The chemical problem on this peptidoglycan-binding protein from Enterobacterales was how to cover exposed aliphatic and aromatic side chains on its helices while accommodating the charged groups among them. Burying a greasy surface is generally favorable, but taking water away from a charge is costly unless a partner replaces it.

The target sequence: MSHHHKPRIFRLTDSVGACGTNNREDVAKIQKSIIEAGYSRNTGCNIKSDGKCSADTIEAIRWYQRLLNISVTGLVNPTDIWFLEAMENASSLRRNHTSNGILSVREGQLTFDYEGVDYITAVDPFRQPTRMPCLSRILHHPAISSGVTVGRGYDMKKRSAGEILFTLRQAEIEEYKSQICAKASFLSGKKAASFIELYGPLVGEITHQQQIRLFELSYKEKKDYAKNIYERSATDIKMLFAGNR

The starting 73-residue minibinder: MRRRIVRDLMRELGLSEREGTAVLQISEAYFRGDDDAVRRIFRASGLTEDTFFDAFRLLLENYPSYFLRLAAQ

This is the structural model for those sequences.
């Protein structure tokens, strides 16, 4: 087998994780890569890159396995090519972004960060359009009850084709991609999954800037929805606190 | 997920871990329809109403689906 193809930057001597060999250098490589993938920002949890495989390290490996939608074992073998390639690709994408590689929005950063992932799981989107339910750069299907979704929570289940087309054009998404996405209007469940399987590869991925624009265009709607829920709930809770119900 | 929410409350509003946990527990209880837990946890928490409602607003702005799923159970 030829070694003249692109050298990999993530090689393990032995296994890391639950019941792994846990050589210090291997463990530190995995820890550093998970930290760089945004583990703390995504989960609120922290780990150190100290080369010591603790329960915290095992849980961080499980987190990344969930993002890749693979078996959640907490153990990485040197032969787990999918896991290692994903980490290598994520490092490459971070190097190609602005200074910190973390996407920022003017408003709603917590919602933006919650509603998906993009550069921390850098896999070839043409391989996995329906296997990556939270990959924000491609068409995805986060849950059975969801519609066809793109970006950070832009769910097309309750949107008309005209609204989708207008909004995606404003986000500077290419016309052919915007037209395909508009056909996802009102789809959910199995129909949404089938749409992604068939049309996901044709849409491919949106850029980080398109993702940001799309979120900022749609965030006012999310704020208004949250405001309405808050006002109803706050009134009820105030009465509960006062003992009036 | 719950740990993420508490850390966000601590970071954004300067709450202690105990305060953030109480805000989350009260909010979860409300959406479950458990009025007794809402009152009990609030009274035990030491939170002011102002502190609770500032935090509650942030929760609904950022995690509305989480709480609405609790209401559906």
């Amino acid at each position: 087998m030829s070694h003249h193809h692109k050298p990999r930057i993530f090689r393990l001597t032995d296994s890391v994780g639950a019941c792994g060999t846990n050589n210090r250098e291997d463990v530190a490589k995995i820890q550093k890569s998970i930290i760089e993938a945004g583990y703390s920002r995504n989960t609120g949890c922290n780990i150190k890159s100290d080369g010591k495989c603790s329960a915290d390290t095992i849980e961080a490996i499980r987190w990344y396995q969930r993002l890749l939608n693979i078996s959640v074992t907490g153990l990485v073998n040197p032969t787990d090519i999918w896991f290692l390639e994903a980490m290598e690709n994520a490092s490459s994408l971070r190097r190609n972004h602005t200074s910190n590689g973390i996407l920022s929005v003017r408003e709603g950063q917590l919602t933006f960060d919650y509603e998906g992932v993009d550069y921390i799981t850098a896999v070839d989107p043409f391989r996995q359009p329906t296997r990556m339910p939270c990959l924000s750069r491609i068409l995805h299907h986060p849950a059975i009850s969801s519609g066809v979704t793109v970006g950070r929570g832009y769910d097309m289940k309750k949107r008309s084709a005209g609204e989708i087309l207008f909004t995606l054009r404003q986000a500077e998404i290419e016309e052919y991609k915007s037209q395909i996405c508009a056909k996802a209007s009102f789809l959910s469940g199995k129909k949404a999954a089938s749409f992604i399987e068939l049309y996901g590869p044709l849409v491919g991925e949106i850029t980080h800037q398109q993702q940001i624009r799309l979120f900022e265009l749609s965030y006012k709607e999310k704020k208004d929805y949250a405001k309405n829920i808050y006002e109803r709930s706050a009134t009820d809770i105030k009465m509960l606190f006062a003992g009036n119900r | 997920m719950r740990r993420r929410i508490v850390r966000d409350l601590m970071r954004e509003l300067g709450l202690s871990e105990r305060e953030g946990t109480a805000v989350l527990q009260i909010s979860e209880a409300y959406f479950r329809g458990d009025d007794d837990a809402v009152r009990r946890i609030f009274r035990a928490s030491g939170l002011t109403e102002d502190t609770f409602f500032d935090a509650f607003r942030l929760l609904l702005e950022n995690y509305p689906s989480y709480f609405l799923r609790l209401a559906a159970q």

All structures and outcomes here were computed, and none was confirmed by experiment. Each trial was built on and compared with the baseline, meaning the best design up to that point.

## Trial 1: positions 3, 7 and 52

With tyrosine in place of Arg3, phenylalanine in place of Arg7 and valine in place of Phe52, predicted binding was reduced. The arginines had touched target Cys45 and Gly44, while Phe52, on binder helix 4, had rested against target Ile237 and Phe241. The variant could not be placed reliably, so valine's shorter reach was only a possible explanation.

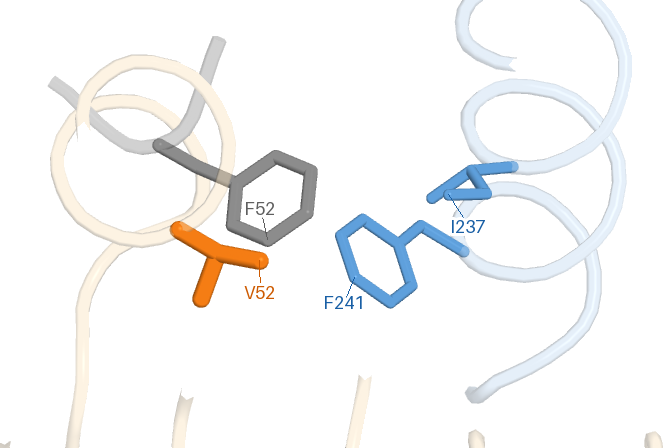
Valine in place of Phe52 near target Ile237 and Phe241, with the old side chain gray, the new one orange and target residues blue. Here and below, any dashes link polar atoms that lie close in one sampled model; the text counts only contacts that most of the models share.

## Trial 2: positions 4, 30 and 68

Consider tyrosine in place of Arg4, threonine in place of Tyr30 and tyrosine in place of Leu68. Together they hurt predicted binding badly, leaving no dependable pose. Arg4 had touched target Thr43, and Leu68 target Tyr225 and Ile229. Tyr30, on helix 2, had covered target Ser233, Ile237 and Leu240 and hydrogen-bonded to target Asp236, a span that threonine probably could not match.

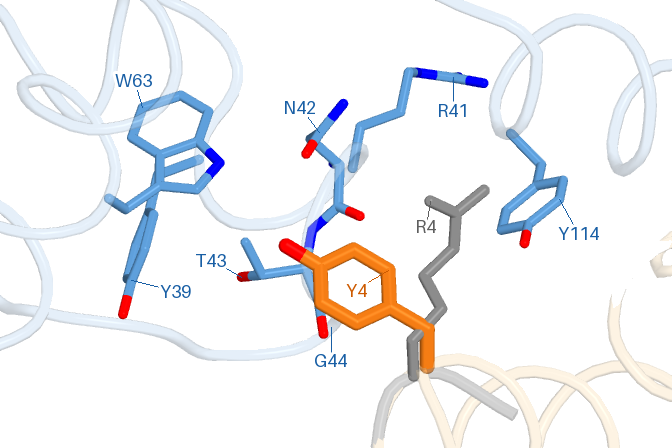
Tyrosine in place of Arg4, overlaid on the earlier pose near target Thr43 and Gly44.

## Trial 3: positions 8, 53 and 62

According to the prediction, the variant with tryptophan in place of Asp8, lysine in place of Phe53 and serine in place of Asn62 bound far worse than the baseline. Asp8 and Asn62 had met target Leu110, with Asn62 also hydrogen-bonding to target Thr111. Phe53 had lain against target Ala234, Ile237, Lys238 and Phe241. No trustworthy pose emerged, but a positive charge plausibly suited that greasy, lysine-edged patch poorly.

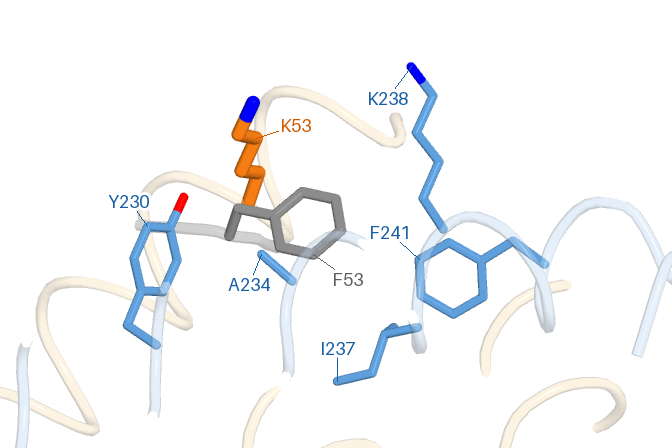
Lysine in place of Phe53, with target Ala234, Ile237, Lys238 and Phe241.

## Trial 4: positions 49 and 57

With glutamine in place of Glu49 and lysine in place of Arg57, predicted binding was roughly maintained, and the baseline stayed. These helix 4 positions still touched target Phe241 and Tyr230 respectively, as one might expect from conservative substitutions.

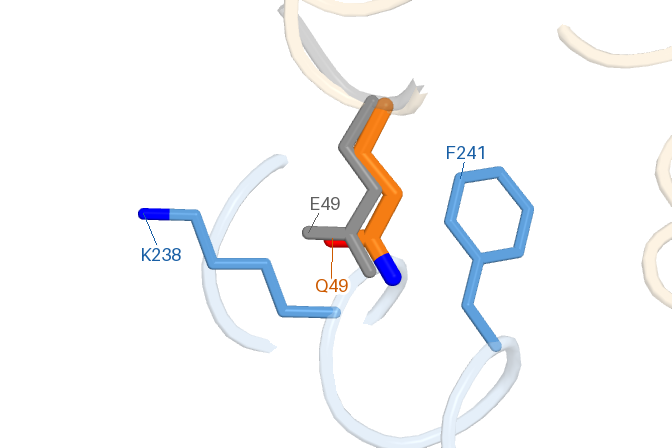
Glutamine in place of Glu49 beside target Lys238 and Phe241.

## Trial 5: positions 1, 4 and 49

Take isoleucine in place of Met1 and phenylalanine in place of both Arg4 and Glu49. This set hurt modelled binding. Ile1 still met target Tyr114, position 4 moved from target Thr43 to Gly44, and Phe49 reached target Ala242 as well as Phe241. Losses elsewhere, including binder Leu60 against target Ile229, may have outweighed the added packing.

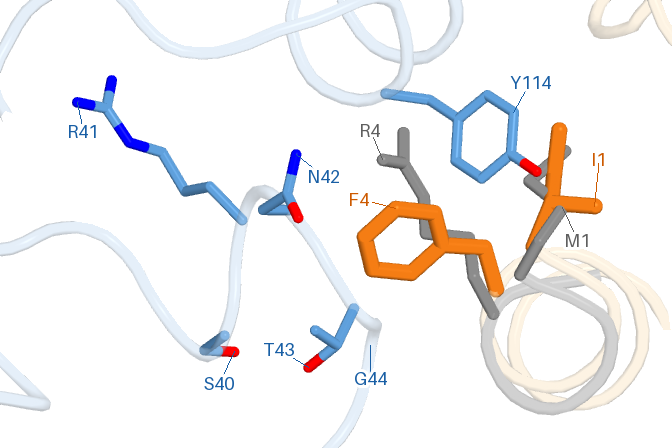
Phenylalanine in place of Arg4 and isoleucine in place of Met1 near target Gly44 and Tyr114, with the old binder overlaid on the new pose.

## Trial 6: positions 7 and 57

In the prediction, the variant with glutamate in place of Arg7 and lysine in place of Arg57 bound about as well as the baseline, and it was not adopted. Lys57 kept the contact with target Tyr230. Glu7 lost arginine's hydrogen bond to the backbone of target Gly44, suggesting that this helix 1 contact mattered little.

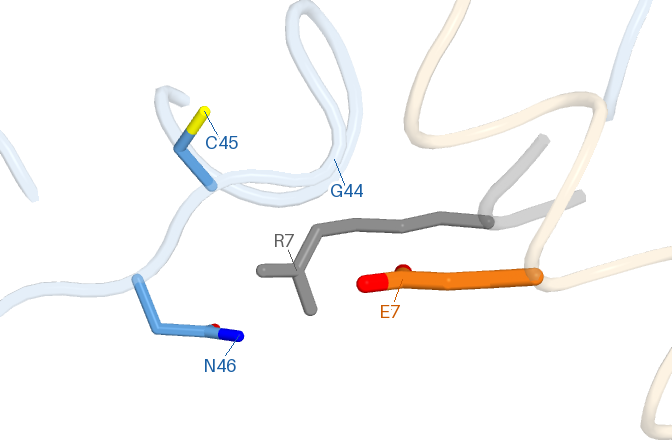
Glutamate in place of Arg7 near target Gly44, Cys45 and Asn46.

## Trial 7: positions 42, 53 and 62

With valine in place of Phe42, tyrosine in place of Phe53 and glutamine in place of Asn62, computed binding was reduced. Val42 still touched target Phe241, but Tyr53 left it and hydrogen-bonded to the backbone of target Tyr230. Gln62 lost the hydrogen bond to target Thr111. The whole binder shifted, apparently at the expense of helix 2 packing against target Ile237 and Phe241.

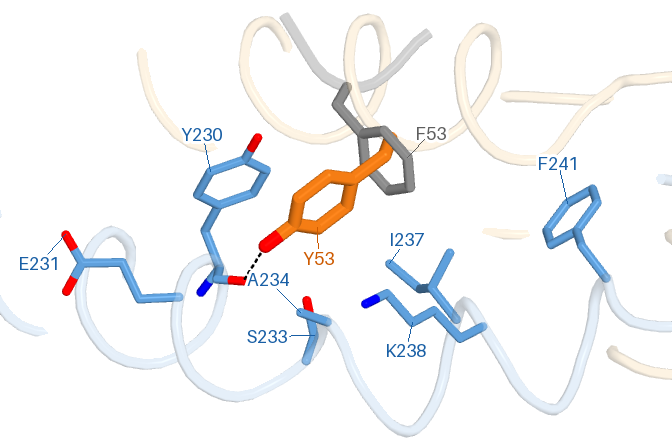
Tyrosine in place of Phe53 among target Tyr230, Ala234 and Ile237.

## Trial 8: positions 5 and 64

Let's talk about proline in place of Ile5 and isoleucine in place of Pro64. The pair helped predicted binding and entered the baseline. Position 5 made no lasting target contact either way. Pro64 had made none either, whereas Ile64 settled against target Ala226 and Ile229, and binder Leu68 let go of the latter. New nonpolar packing and removal of a proline from helix 4 were both plausible causes, though neither substitution was tested alone.

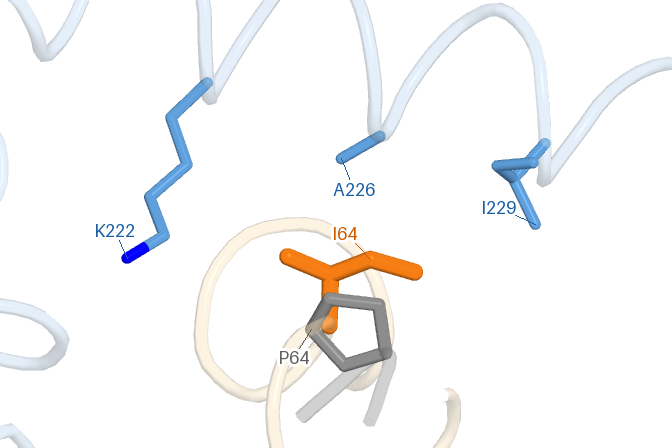
Isoleucine in place of Pro64 beside target Lys222, Ala226 and Ile229.

## Trial 9: positions 42, 48 and 73

According to the prediction, the variant with tyrosine in place of Phe42, serine in place of Thr48 and arginine in place of Gln73 bound better than the baseline. All three were carried forward. Tyr42, on helix 3, leaned on target Phe241 as phenylalanine had, and the two loop positions made no consistent contact before or after. The contacts did not explain the gain.

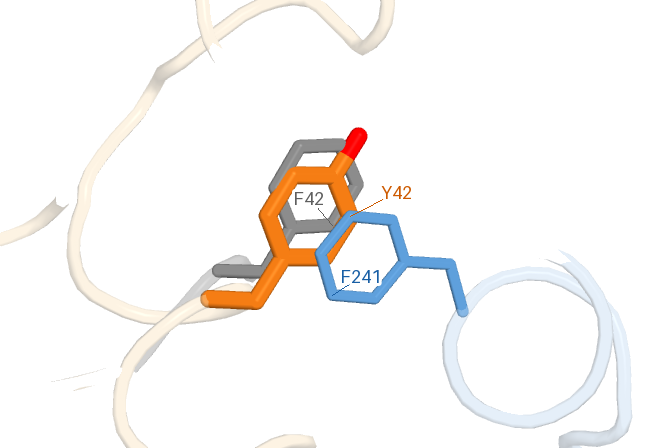
Tyrosine in place of Phe42 next to target Phe241.

## Trial 10: positions 53, 57 and 65

With leucine in place of Phe53, lysine in place of Arg57 and glycine in place of Ser65, predicted binding was enhanced, giving a new baseline. Leu53 kept target Ala234 and Lys238 but released Ile237 and Phe241, while binder Glu49 moved from target Phe241 to Lys238. Lys57 stayed on target Tyr230, and Gly65 gave up serine's hydrogen bonds to target Glu115 and Lys222. Since Lys57 had appeared in two neutral trials, an easier fit of the smaller residues at 53 or 65 seemed the likelier cause.

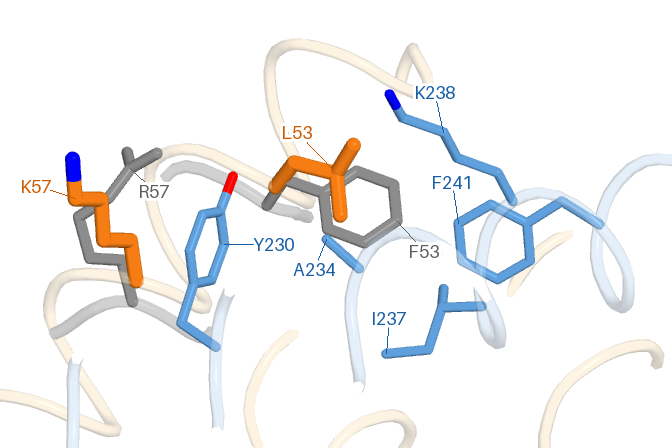
Leucine in place of Phe53 and lysine in place of Arg57, with target Tyr230, Ala234 and Lys238.

## Trial 11: positions 42, 53 and 65

Consider phenylalanine in place of both Tyr42 and Leu53, with serine in place of Gly65. These reversions hurt predicted binding severely. Phe42 still met target Phe241, Phe53 regained target Ile237 and Phe241, and Ser65 again hydrogen-bonded to target Glu115. Binder Arg39, however, lost its hydrogen bond to the backbone of target Arg245, and binder Leu9 left target Leu110. The restored contacts may have compromised the fit elsewhere.

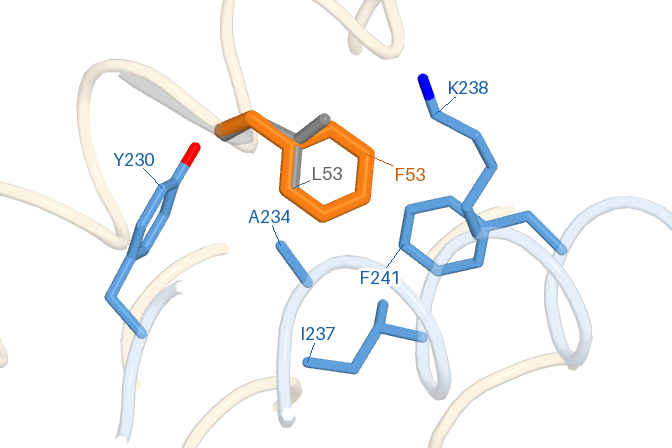
Phenylalanine in place of Leu53 near target Ile237 and Phe241, with the old binder overlaid on the new pose.

## Trial 12: positions 42, 66 and 72

As modelled, the variant with phenylalanine in place of both Tyr42 and Tyr66 and arginine in place of Ala72 bound far worse than the baseline. Phe42 stayed on target Phe241, but Phe66 only grazed target Tyr114, where tyrosine had packed. Ala72 had brushed target Ser145, whereas Arg72 approached target Lys157, so repulsion between positive charges may have contributed.

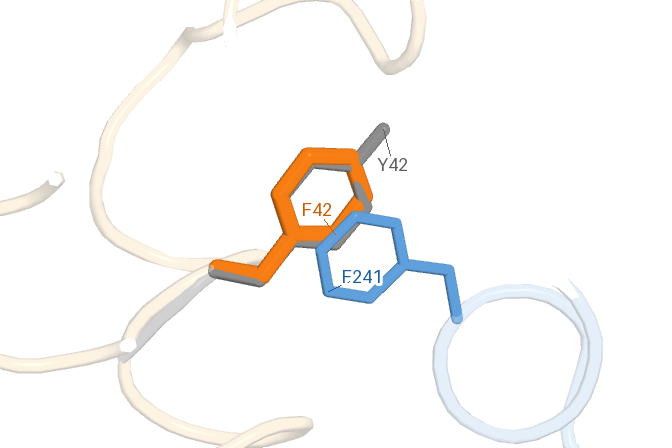
Phenylalanine in place of Tyr42 beside target Phe241, with the old binder overlaid on the new pose.

## Trial 13: positions 30, 42 and 53

With leucine in place of Tyr30, lysine in place of Tyr42 and glycine in place of Leu53, predicted binding was greatly reduced, and the pose became uncertain. The old side chains had all gripped the target helix between Ser233 and Phe241. Removing both rings, the hydrogen bond to target Asp236 and the leucine side chain probably dismantled that grip.

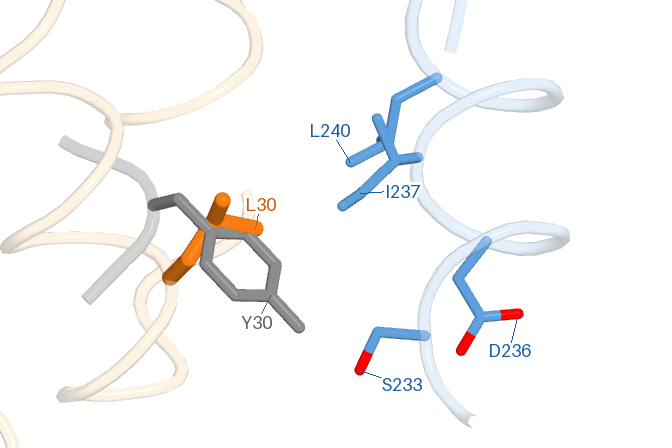
Leucine in place of Tyr30, with target Ser233, Asp236, Ile237 and Leu240.

## Trial 14: positions 49, 64 and 69

Take tryptophan in place of Glu49, aspartate in place of Ile64 and phenylalanine in place of Arg69. They hurt computed binding badly and yielded no reliable complex. Glu49 had touched target Lys238, Ile64 had covered target Lys222, Ala226 and Ile229, and Arg69 had formed a salt bridge with target Glu115. The likely mismatch ran both ways, with rings offered to charged partners and a charge to a largely nonpolar patch.

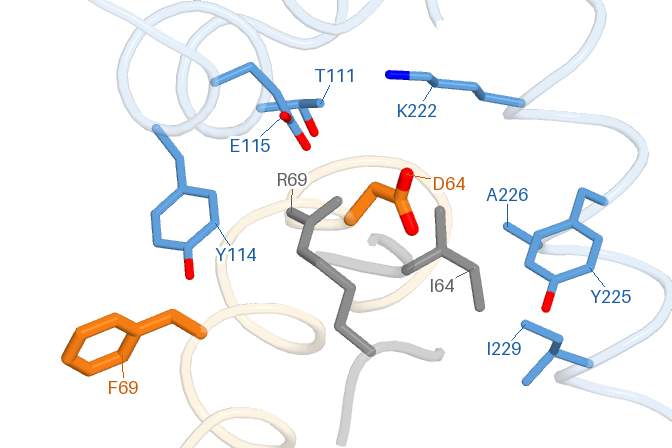
Aspartate in place of Ile64 and phenylalanine in place of Arg69, with target Glu115, Ala226 and Ile229.

## Trial 15: positions 63 and 69

According to the prediction, the variant with phenylalanine in place of Tyr63 and asparagine in place of Arg69 bound worse than the baseline. Phe63 kept target Tyr114 and added Leu110. Asn69 traded the salt bridge to target Glu115 and packing against target Ala143 for a hydrogen bond to target Ser145, probably a poor exchange.

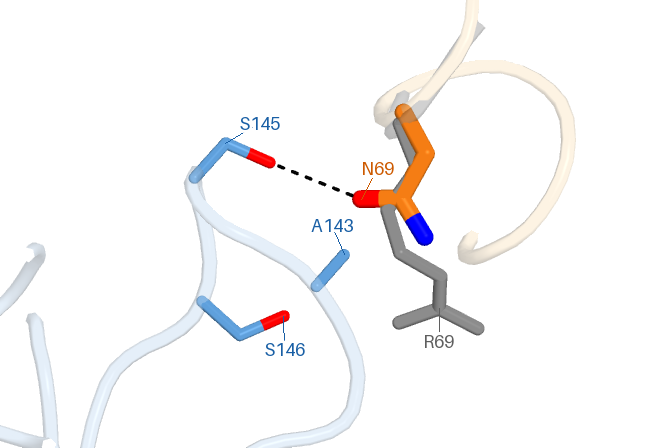
Asparagine in place of Arg69 near target Ala143 and Ser145, with the old binder overlaid on the new pose.

## Trial 16: positions 42, 60 and 64

With phenylalanine in place of Tyr42, methionine in place of Leu60 and leucine in place of Ile64, predicted binding was sharply reduced. Phe42 kept target Phe241, Met60 held target Tyr230 but lost Ile229, and Leu64 exchanged target Lys222 for Tyr225. Binder Arg69 also lost its salt bridge. Altered shape may have mattered, as may the missing hydroxyl at 42: every variant that restored phenylalanine there fared far worse, though always alongside other substitutions.

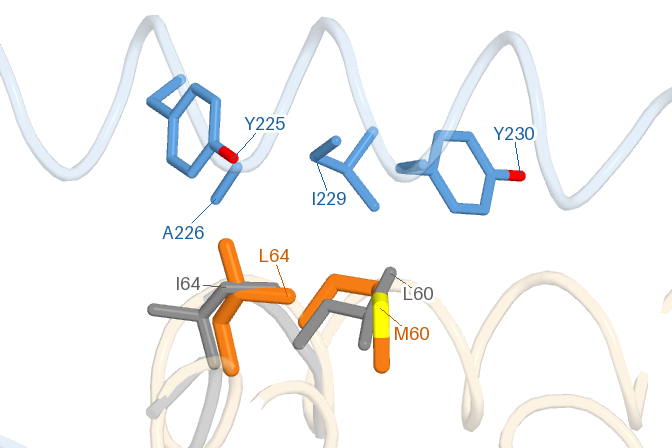
Leucine in place of Ile64 and methionine in place of Leu60 near target Tyr225, Ile229 and Tyr230, with the old binder overlaid on the new pose.

## The resulting design

The best design came from trial 10 and was predicted to bind far better than the start, with a confidently modelled interface. It carried Pro5, Tyr42, Ser48, Leu53, Lys57, Ile64, Gly65 and Arg73.

Its sequence: MRRRPVRDLMRELGLSEREGTAVLQISEAYFRGDDDAVRRIYRASGLSEDTFLDAFKLLLENYIGYFLRLAAR

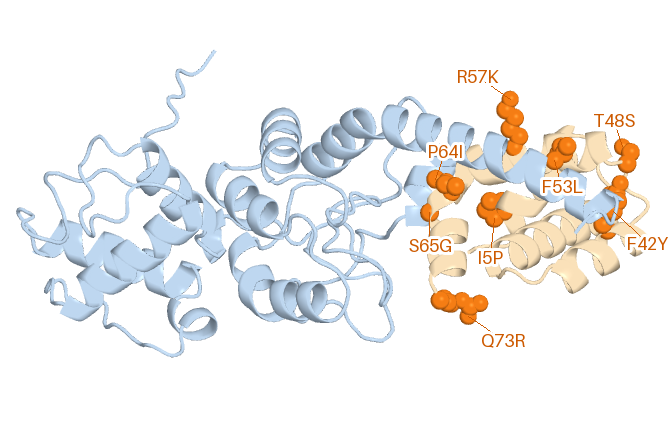
The whole final complex, with the target pale blue, the binder pale orange and side chains that differ from the start as orange spheres.

The predictions favored nonpolar coverage of the target helix from Lys222 to Phe241. The binder supplied it through aromatic Tyr30, Tyr42, Phe52 and Phe56 and aliphatic Leu53, Leu60 and Ile64. Polar partners completed the fit: Tyr30 for target Asp236, Asn62 for target Thr111 and Arg69 for target Glu115. Binder Tyr63 and Tyr66 covered target Tyr114, and the favored design had glycine at 65, while position 7 tolerated a charge reversal and 57 accepted either basic residue.

Because substitutions came in groups, individual preferences remained inferences. With that caution, the predictions argued against shrinking the rings at binder positions 30, 42 and 52, returning to phenylalanine at 42, placing charges at 53 or 64, removing the salt bridge at 69, or bringing a positive charge near target Lys157.